# Minibinder edits against a Bacillaceae thioredoxin-related protein

The target is a thioredoxin-related protein from Bacillaceae.

Target sequence: MRKKLLGSCLFLLFLLISACSNNEDVITKAVEELDYDVLVPSYIPAEFELEEVVFEGDLVLLSYTNADNSAYIEITQRQYASSLNTEKLLEFTETGDDPYEVIPHLSYLMVNNYVGEYKVNDNSDNISFQFIPASAEIDWHPFYWVNSVGIDEEEFQKVIKSLE

Starting binder: SEAIELLRDVIRRLKEIIENAPDPSPAKAAFLRQVERQLASIERSSDSDSEDNQAWALDILRRLFEFLAPGNPEIQELRDEVLN

Co-folded model of the target and the binder:
């Protein structure tokens, strides 16, 4: 009787831990364990819900979607040097809003303490912001990638401005 | 387009590598699903051969390997085949 009761209590405790929002626990663990600032948006369009959080090694992924899975907002982050032109991005932070070689549908953008490449693909309804801390060192910094399918630029801008 | 067909083929090959790996990686699988969603949006567009879609596909290819190749020699070999 007491072994069965004790086993049932442990099982119930395990269920309670699992039912207490595994996504929030994963985010909390990542924020506590990682050396870079894990970013989490405080604004998401009302029809979206957090679908998935993954934390493995230095990689954190957040995925948000609407009820019929027709639109997505995805935030990917990890500690590594990226193929972004870190020197040009950092130079942009010092010189202001003067990108000399703006490619169509591409612009440099500062948001909060971050600087990155902002891209809009009108043909496929995709928007992307790939960015680094404005205080980054050339060879060692986190890399962040926010992309969306099926939301407009105004909503995307609210999301990226809400990252902390 | 050539870039979109390459991306589709690379995604197929990456799925096989990740699914057959001895140690499962939820992060690699989740990231690949994210990329598949972007590819699906490109393929639904009215002009999949547009310069914007081709550039987008090539950027995704680079990000795929940046995120997936560390610690996986088989993915590193695929990266070298595709990007070099």
């Amino acid at each position: 009787m007491r072994k069965k009761l004790l086993g049932s209590c442990l099982f119930l405790l395990f269920l309670l831990i699992s039912a207490c929002s595994n996504n929030e626990d994963v985010i909390t663990k990542a924020v506590e364990e990682l050396d870079y600032d894990v970013l989490v948006p405080s604004y998401i369009p009302a029809e979206f819900e957090l679908e998935e959080v993954v934390f493995e090694g230095d990689l954190v992924l957040l995925s948000y979607t609407n009820a019929d899975n027709s639109a997505y907002i995805e935030i990917t982050q990890r500690q590594y040097a990226s193929s972004l032109n870190t020197e040009k991005l950092l130079e942009f932070t010092e010189t202001g809003d003067d990108p000399y070689e703006v490619i169509p549908h591409l612009s440099y953008l500062m948001v909060n303490n971050y600087v990155g490449e902002y891209k809009v693909n009108d043909n496929s309804d995709n928007i992307s912001f790939q960015f680094i801390p404005a205080s980054a060192e050339i060879d060692w910094h986190p890399f962040y990638w926010v992309n969306s399918v099926g939301i407009d630029e105004e909503e995307f801008q609210k999301v990226i401005k809400s990252l902390e | 387009s050539e870039a979109i067909e390459l991306l589709r083929d690379v995604i197929r090959r990456l799925k096989e590598i990740i699914e057959n790996a001895p140690d499962p990686s939820p992060a690699k699988a989740a990231f690949l699903r994210q990329v598949e969603r972007q590819l699906a949006s490109i393929e639904r567009s009215s002009d999949s051969d547009s310069e914007d879609n081709q550039a987008w596909a090539l950027d995704i290819l680079r990000r795929l390997f940046e995120f997936l190749a560390p610690g996986n020699p088989e993915i590193q070999e695929l990266r070298d085949e595709v990007l070099n």

All structures and binding outcomes here are computed predictions, not experimental measurements.

## Mutant 1: proline 26 to leucine, glutamine 38 to proline, serine 41 to valine, phenylalanine 67 to glutamine

In the starting binder, Pro26 grazes target Glu56, Gln38 meets target Trp145, Ser41 hydrogen-bonds to target Ser124, and Phe67 rests on target Leu59, Thr76, Arg78 and Phe143. With these edits, predicted binding worsens. Gln67 retains only target Arg78, and Pro38 leaves target Trp145. Lost packing and a proline within a helix are both plausible causes.

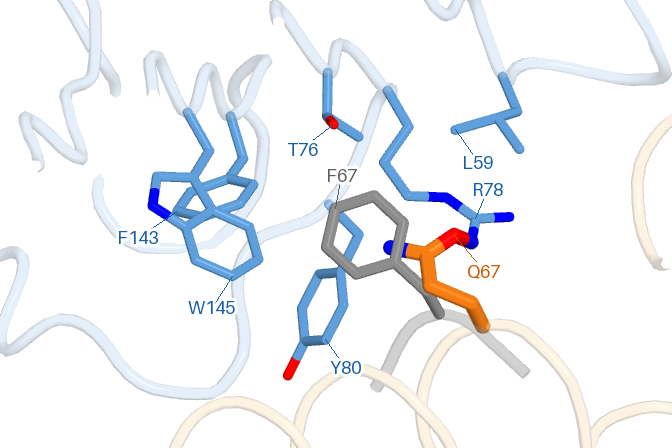
Phenylalanine 67 (gray) to glutamine (orange), with target Leu59, Arg78 and Phe143 (blue). Only one of the repeated predictions is pictured each time, with dashes for its possible hydrogen bonds; only those that persist from model to model count as bonds in the text.

## Mutant 2: phenylalanine 67 to isoleucine

This edit replaces only the binder ring lying against target Leu59 and Phe143. It appears to leave modeled binding unaffected, and the starting design stays. Ile67 keeps the same partners, suggesting that a branched hydrophobic side chain suffices.

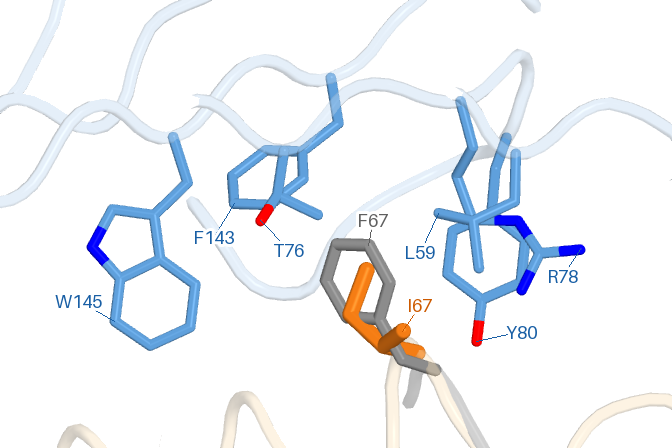
Phenylalanine 67 to isoleucine, with target Leu59, Arg78 and Phe143.

## Mutant 3: proline 26 to glutamate, phenylalanine 31 to arginine, serine 50 to isoleucine, tryptophan 56 to arginine

Binder Phe31 covers target Leu61, Thr76 and Trp145, while binder Trp56 spans the target strands around Val120 and Ile127. Predictions suggest far poorer binding. No reliable pose emerges, though exchanging packed rings for charged side chains is a likely cause.

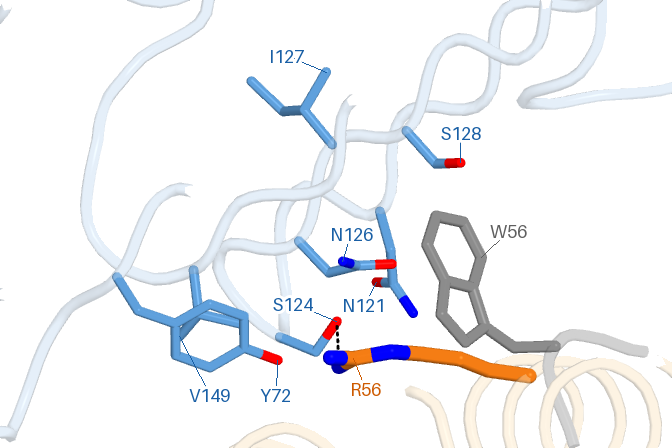
Tryptophan 56 to arginine, with target Asn121, Asn126 and Ile127.

## Mutant 4: arginine 63 to valine

Arg63, in the binder's third helix, hydrogen-bonds to target Ser83 and Gln130 and lies against target Phe143 and Trp145. Versus the running best, the valine mutant is predicted to be the stronger binder and is carried forward. Val63 gives up the hydrogen bonds but touches both rings, which probably suit a compact nonpolar neighbor.

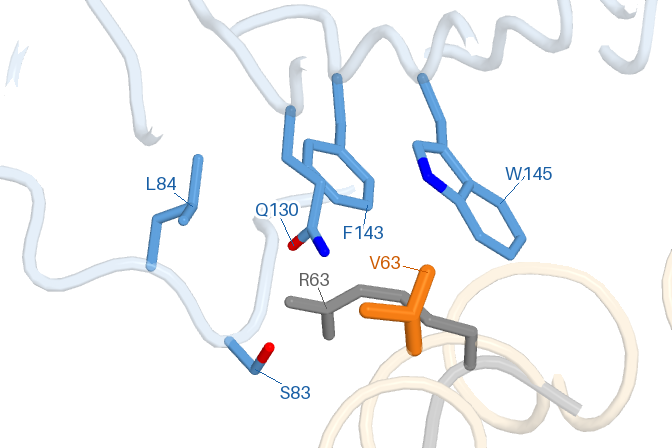
Arginine 63 to valine, with target Gln130, Phe143 and Trp145.

## Mutant 5: glutamine 34 to phenylalanine, aspartate 52 to glutamate, glutamate 66 to alanine

Binder Gln34 hydrogen-bonds to target Thr76 and Asn147, Asp52 sits near the like-charged target Asp122, and Glu66 touches target Ser82 and Ser83. After these edits, predicted affinity is higher, and all are kept. Phe34 settles against target Leu61, Glu52 bonds to the backbone of target Asp122, and Ala66 retains both serines. Added packing or eased repulsion could contribute.

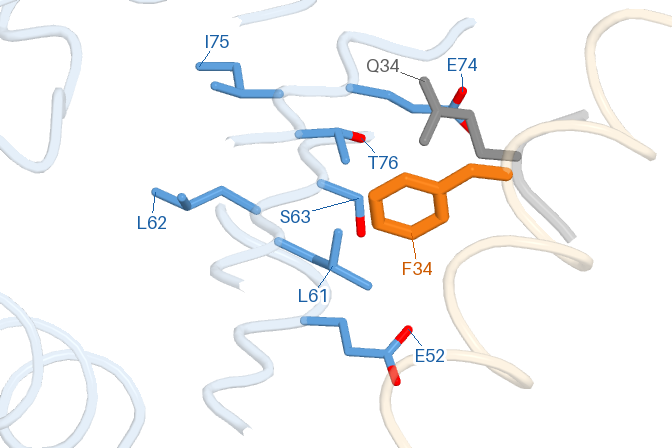
Glutamine 34 to phenylalanine, with target Leu61, Ser63 and Glu74.

## Mutant 6: alanine 27 to leucine, alanine 30 to aspartate, glutamate 52 to glutamine, aspartate 59 to lysine

Binder Ala27 touches target Glu56 and Leu59, Ala30 lies near target Glu52, and Asp59 forms a salt bridge with target Lys119. Computed binding worsens greatly, leaving no dependable pose. Repulsion may contribute, since Asp30 and Lys59 would each face a like charge on the target.

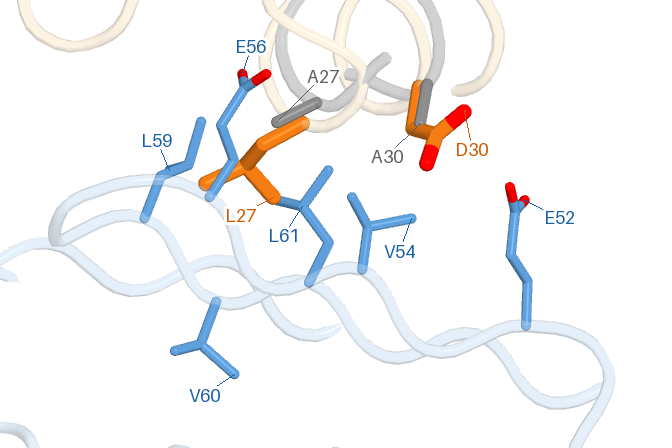
Alanine 27 to leucine and alanine 30 to aspartate, overlaid on the earlier pose, with target Glu52, Glu56 and Leu59.

## Mutant 7: glutamine 38 to arginine, alanine 66 to leucine, phenylalanine 67 to tyrosine, proline 70 to glutamate

Binder Gln38 hydrogen-bonds to target Asn147, and the Phe67 backbone to target Arg78. The modeled combination appears to impair binding. Both bonds disappear, although Arg38 pairs with target Glu74, Leu66 bonds through its backbone to target Arg78, and Tyr67 bonds to target Thr76. These exchanges do not clearly explain the decline.

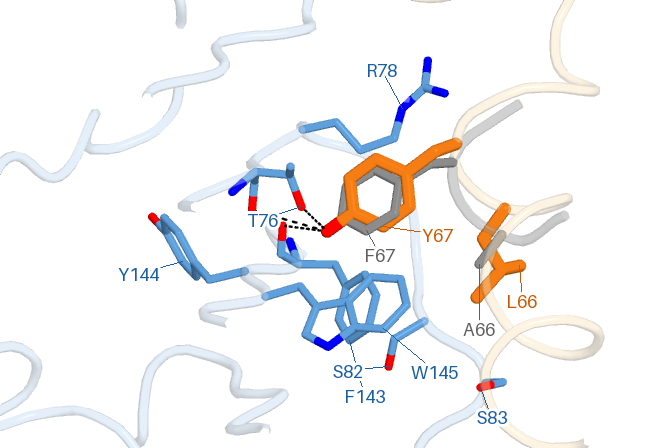
Phenylalanine 67 to tyrosine and alanine 66 to leucine, with target Thr76, Arg78 and Ser83.

## Mutant 8: phenylalanine 31 to methionine, phenylalanine 34 to tyrosine, leucine 68 to phenylalanine

Both binder phenylalanines contact target Leu61, while Leu68 skims target Arg78. Predictions suggest essentially unchanged binding, and the edits are dropped. Met31 still covers target Thr76 and Trp145, and Tyr34 hydrogen-bonds to target Glu52, perhaps offsetting small packing losses.

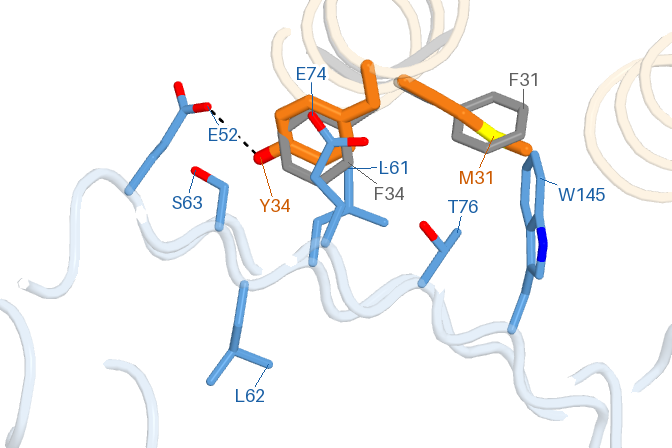
Phenylalanine 34 to tyrosine and phenylalanine 31 to methionine, with target Glu52, Leu61 and Trp145.

## Mutant 9: alanine 27 to leucine, alanine 30 to leucine, serine 41 to valine, aspartate 59 to glutamate

The binder alanines face the target strands around Val54 and Leu59, and Ser41 hydrogen-bonds to target Ser124 and Asn126. Versus the running best, this mutant is predicted to be much weaker. Leu27 loses target Glu56 and Leu59, and Val41 loses the hydrogen bonds, while Glu59 preserves the salt bridge. Added bulk may keep the binder's second helix from seating closely.

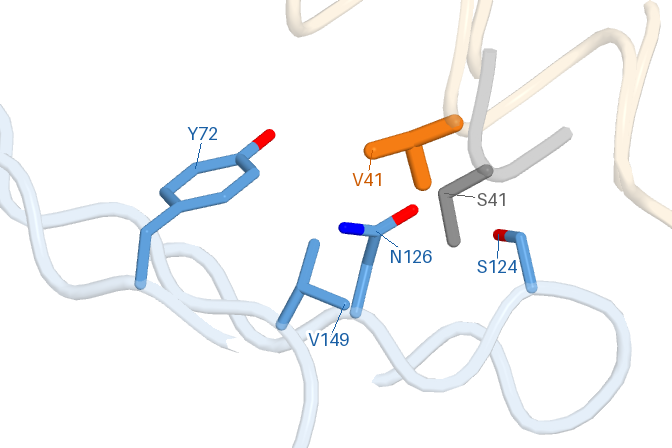
Serine 41 to valine, with target Ser124, Asn126 and Val149.

## Mutant 10: phenylalanine 34 to arginine

Binder Phe34 lies across target Leu61, Leu62, Ser63 and Glu74. After the edit, expected affinity is about the same, so phenylalanine stays. Arg34 forms salt bridges with target Glu51 and Glu52, which probably compensate for lost packing.

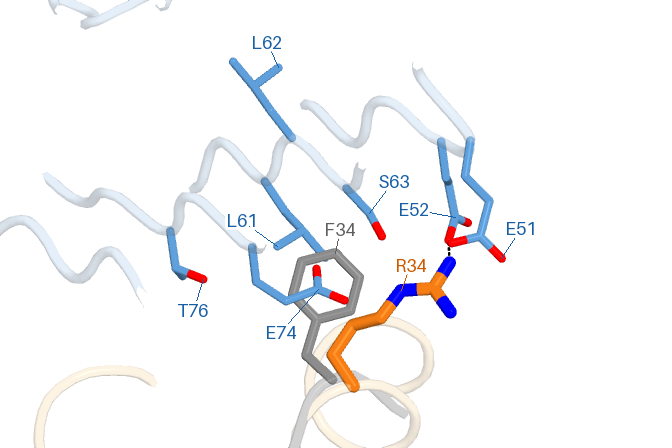
Phenylalanine 34 to arginine, with target Glu51, Glu52 and Glu74.

## Mutant 11: serine 50 to aspartate, asparagine 53 to aspartate, alanine 66 to glutamine

Binder Ser50 brushes target Asn123, Asn53 bonds to target Asn121, and Ala66 meets target Ser82 and Ser83. Here predicted binding worsens. Asp53 and Gln66 both gain hydrogen bonds, so the contacts offer little explanation, though extra negative charge near target Asp122 may be costly.

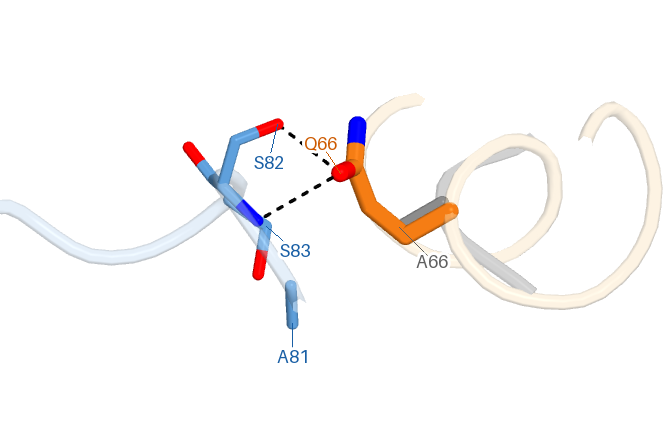
Alanine 66 to glutamine, with the old binder overlaid on the new pose, beside target Ser82 and Ser83.

## Mutant 12: phenylalanine 31 to leucine, isoleucine 42 to lysine, asparagine 53 to phenylalanine, proline 70 to alanine

Binder Phe31 reaches target Leu61, Ile42 touches target Ser124, and Asn53 bonds to target Asn121. Modeling suggests far poorer binding. Leu31 loses target Leu61, Phe53 finds no stable partner, and Lys42 bonds to target Asn121 instead. Methionine at binder position 31 loses the same contact without evident harm, so the other edits may matter more.

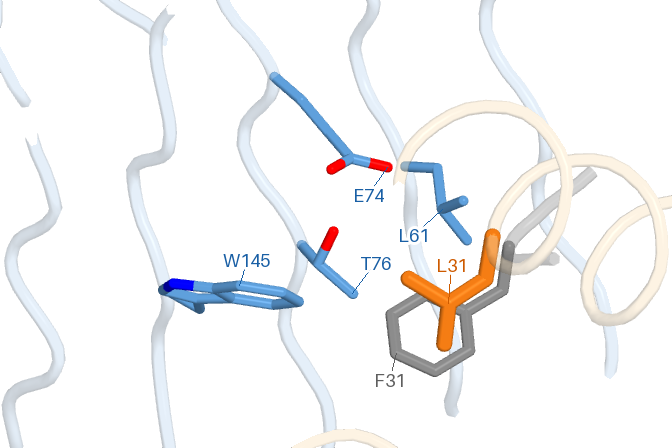
Phenylalanine 31 to leucine, with target Leu61, Thr76 and Trp145.

## Mutant 13: alanine 27 to glutamate, glutamate 52 to aspartate, valine 63 to alanine

Binder Ala27 adjoins target Glu56, binder Glu52 bonds to target Asp122, and Val63 contacts target Gln130 and Trp145. Versus the running best, this mutant is predicted to be the weaker binder. Glu27 faces a like charge, Asp52 loses the hydrogen bond, and Ala63 retains only target Trp145. Any of these could contribute.

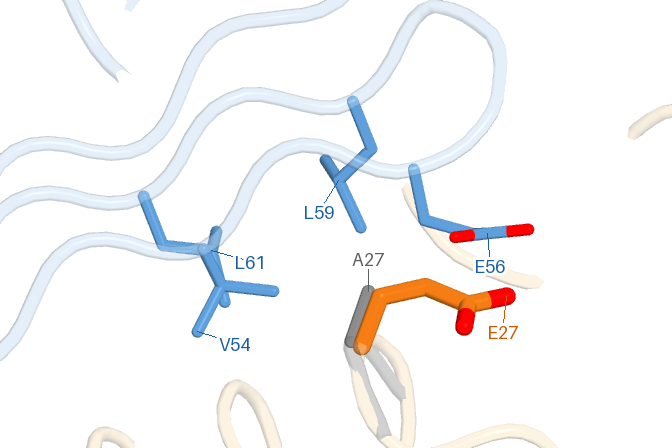
Alanine 27 to glutamate, with target Glu56 and Leu59.

## Mutant 14: phenylalanine 34 to glutamine

This reversion removes the binder ring from target Leu61 and Ser63. Afterward, computed affinity is about the same, and the running best stands. Gln34 regains its hydrogen bond to target Thr76. The gain in mutant 5 therefore probably owes more to binder Glu52, Ala66 or both.

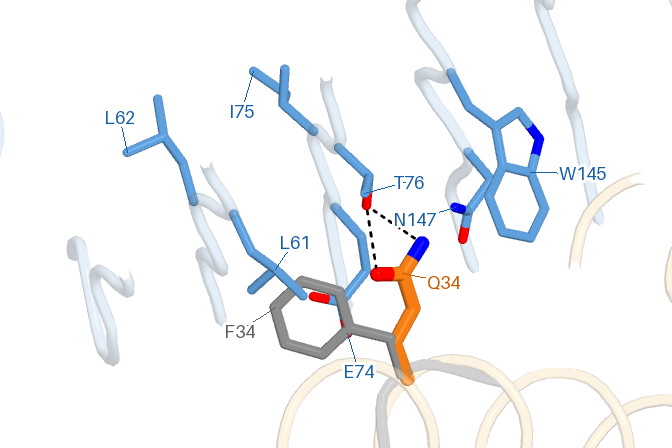
Phenylalanine 34 to glutamine, with target Leu61, Thr76 and Trp145.

## Mutant 15: proline 26 to valine, serine 41 to alanine, serine 46 to proline, leucine 61 to isoleucine

Binder Pro26 grazes target Glu56, and Ser41 bonds to target Ser124 and Asn126, while binder Ser46 and Leu61 lack steady target partners. Predicted binding improves, and the edits are kept. Val26, which has the backbone NH that proline lacks, hydrogen-bonds to target Glu56. Ala41 retains target Val149, Pro46 meets target Asn123, and Ile61 stays off the interface. The new contacts may explain the gain, but no edit is isolated.

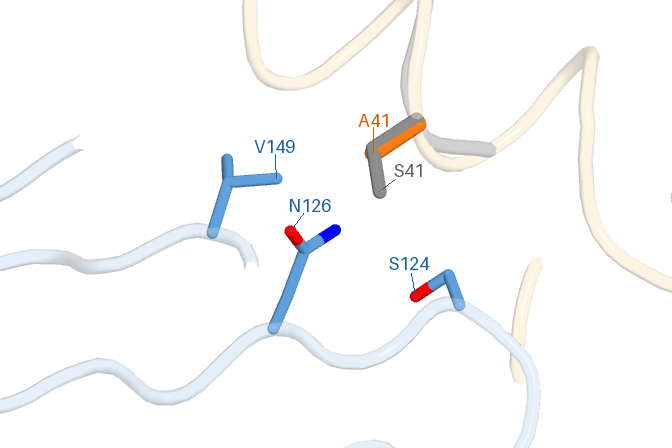
Serine 41 to alanine, with target Ser124, Asn126 and Val149.

## The combined edits

The best design combines mutants 4, 5 and 15. It has a confidently modeled interface and is predicted to bind far better than the start.

Final binder: SEAIELLRDVIRRLKEIIENAPDPSVAKAAFLRFVERQLAAIERSPDSDSEENQAWALDIIRVLFAFLAPGNPEIQELRDEVLN

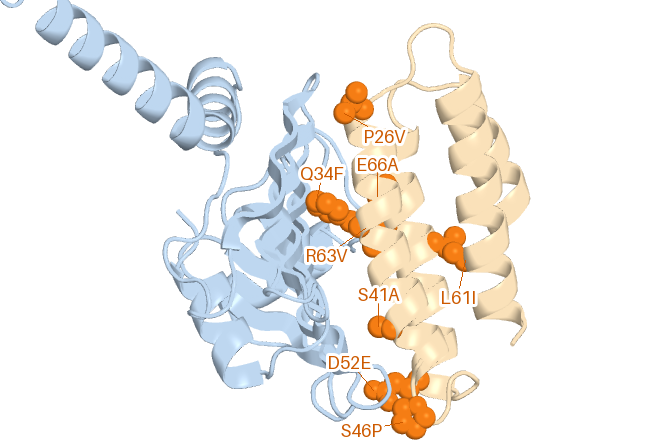
The final complex, with the target pale blue, the binder pale orange and changed side chains as orange spheres.

The predictions favor hydrophobic side chains at binder positions 31, 63 and 67, covering the target strands around Thr76, Phe143 and Trp145. Valine at 63 is the only improvement shown by a single edit. Isoleucine can serve at 67, and apparently methionine at 31. Binder position 34 is permissive, accepting phenylalanine, glutamine or arginine.

The favored binder also keeps Trp56 across the strands near target Ile127, Asp59 paired with target Lys119, and Arg33 and Arg37 facing target glutamates, though none is tested alone. Combined edits point toward small residues at binder positions 27, 30, 41 and 66, glutamate at 52, and neutral amides at 38 and 53. The predictions disfavor combinations that crowd the second helix, place proline in its middle, replace packed rings with arginine or bring like charges together.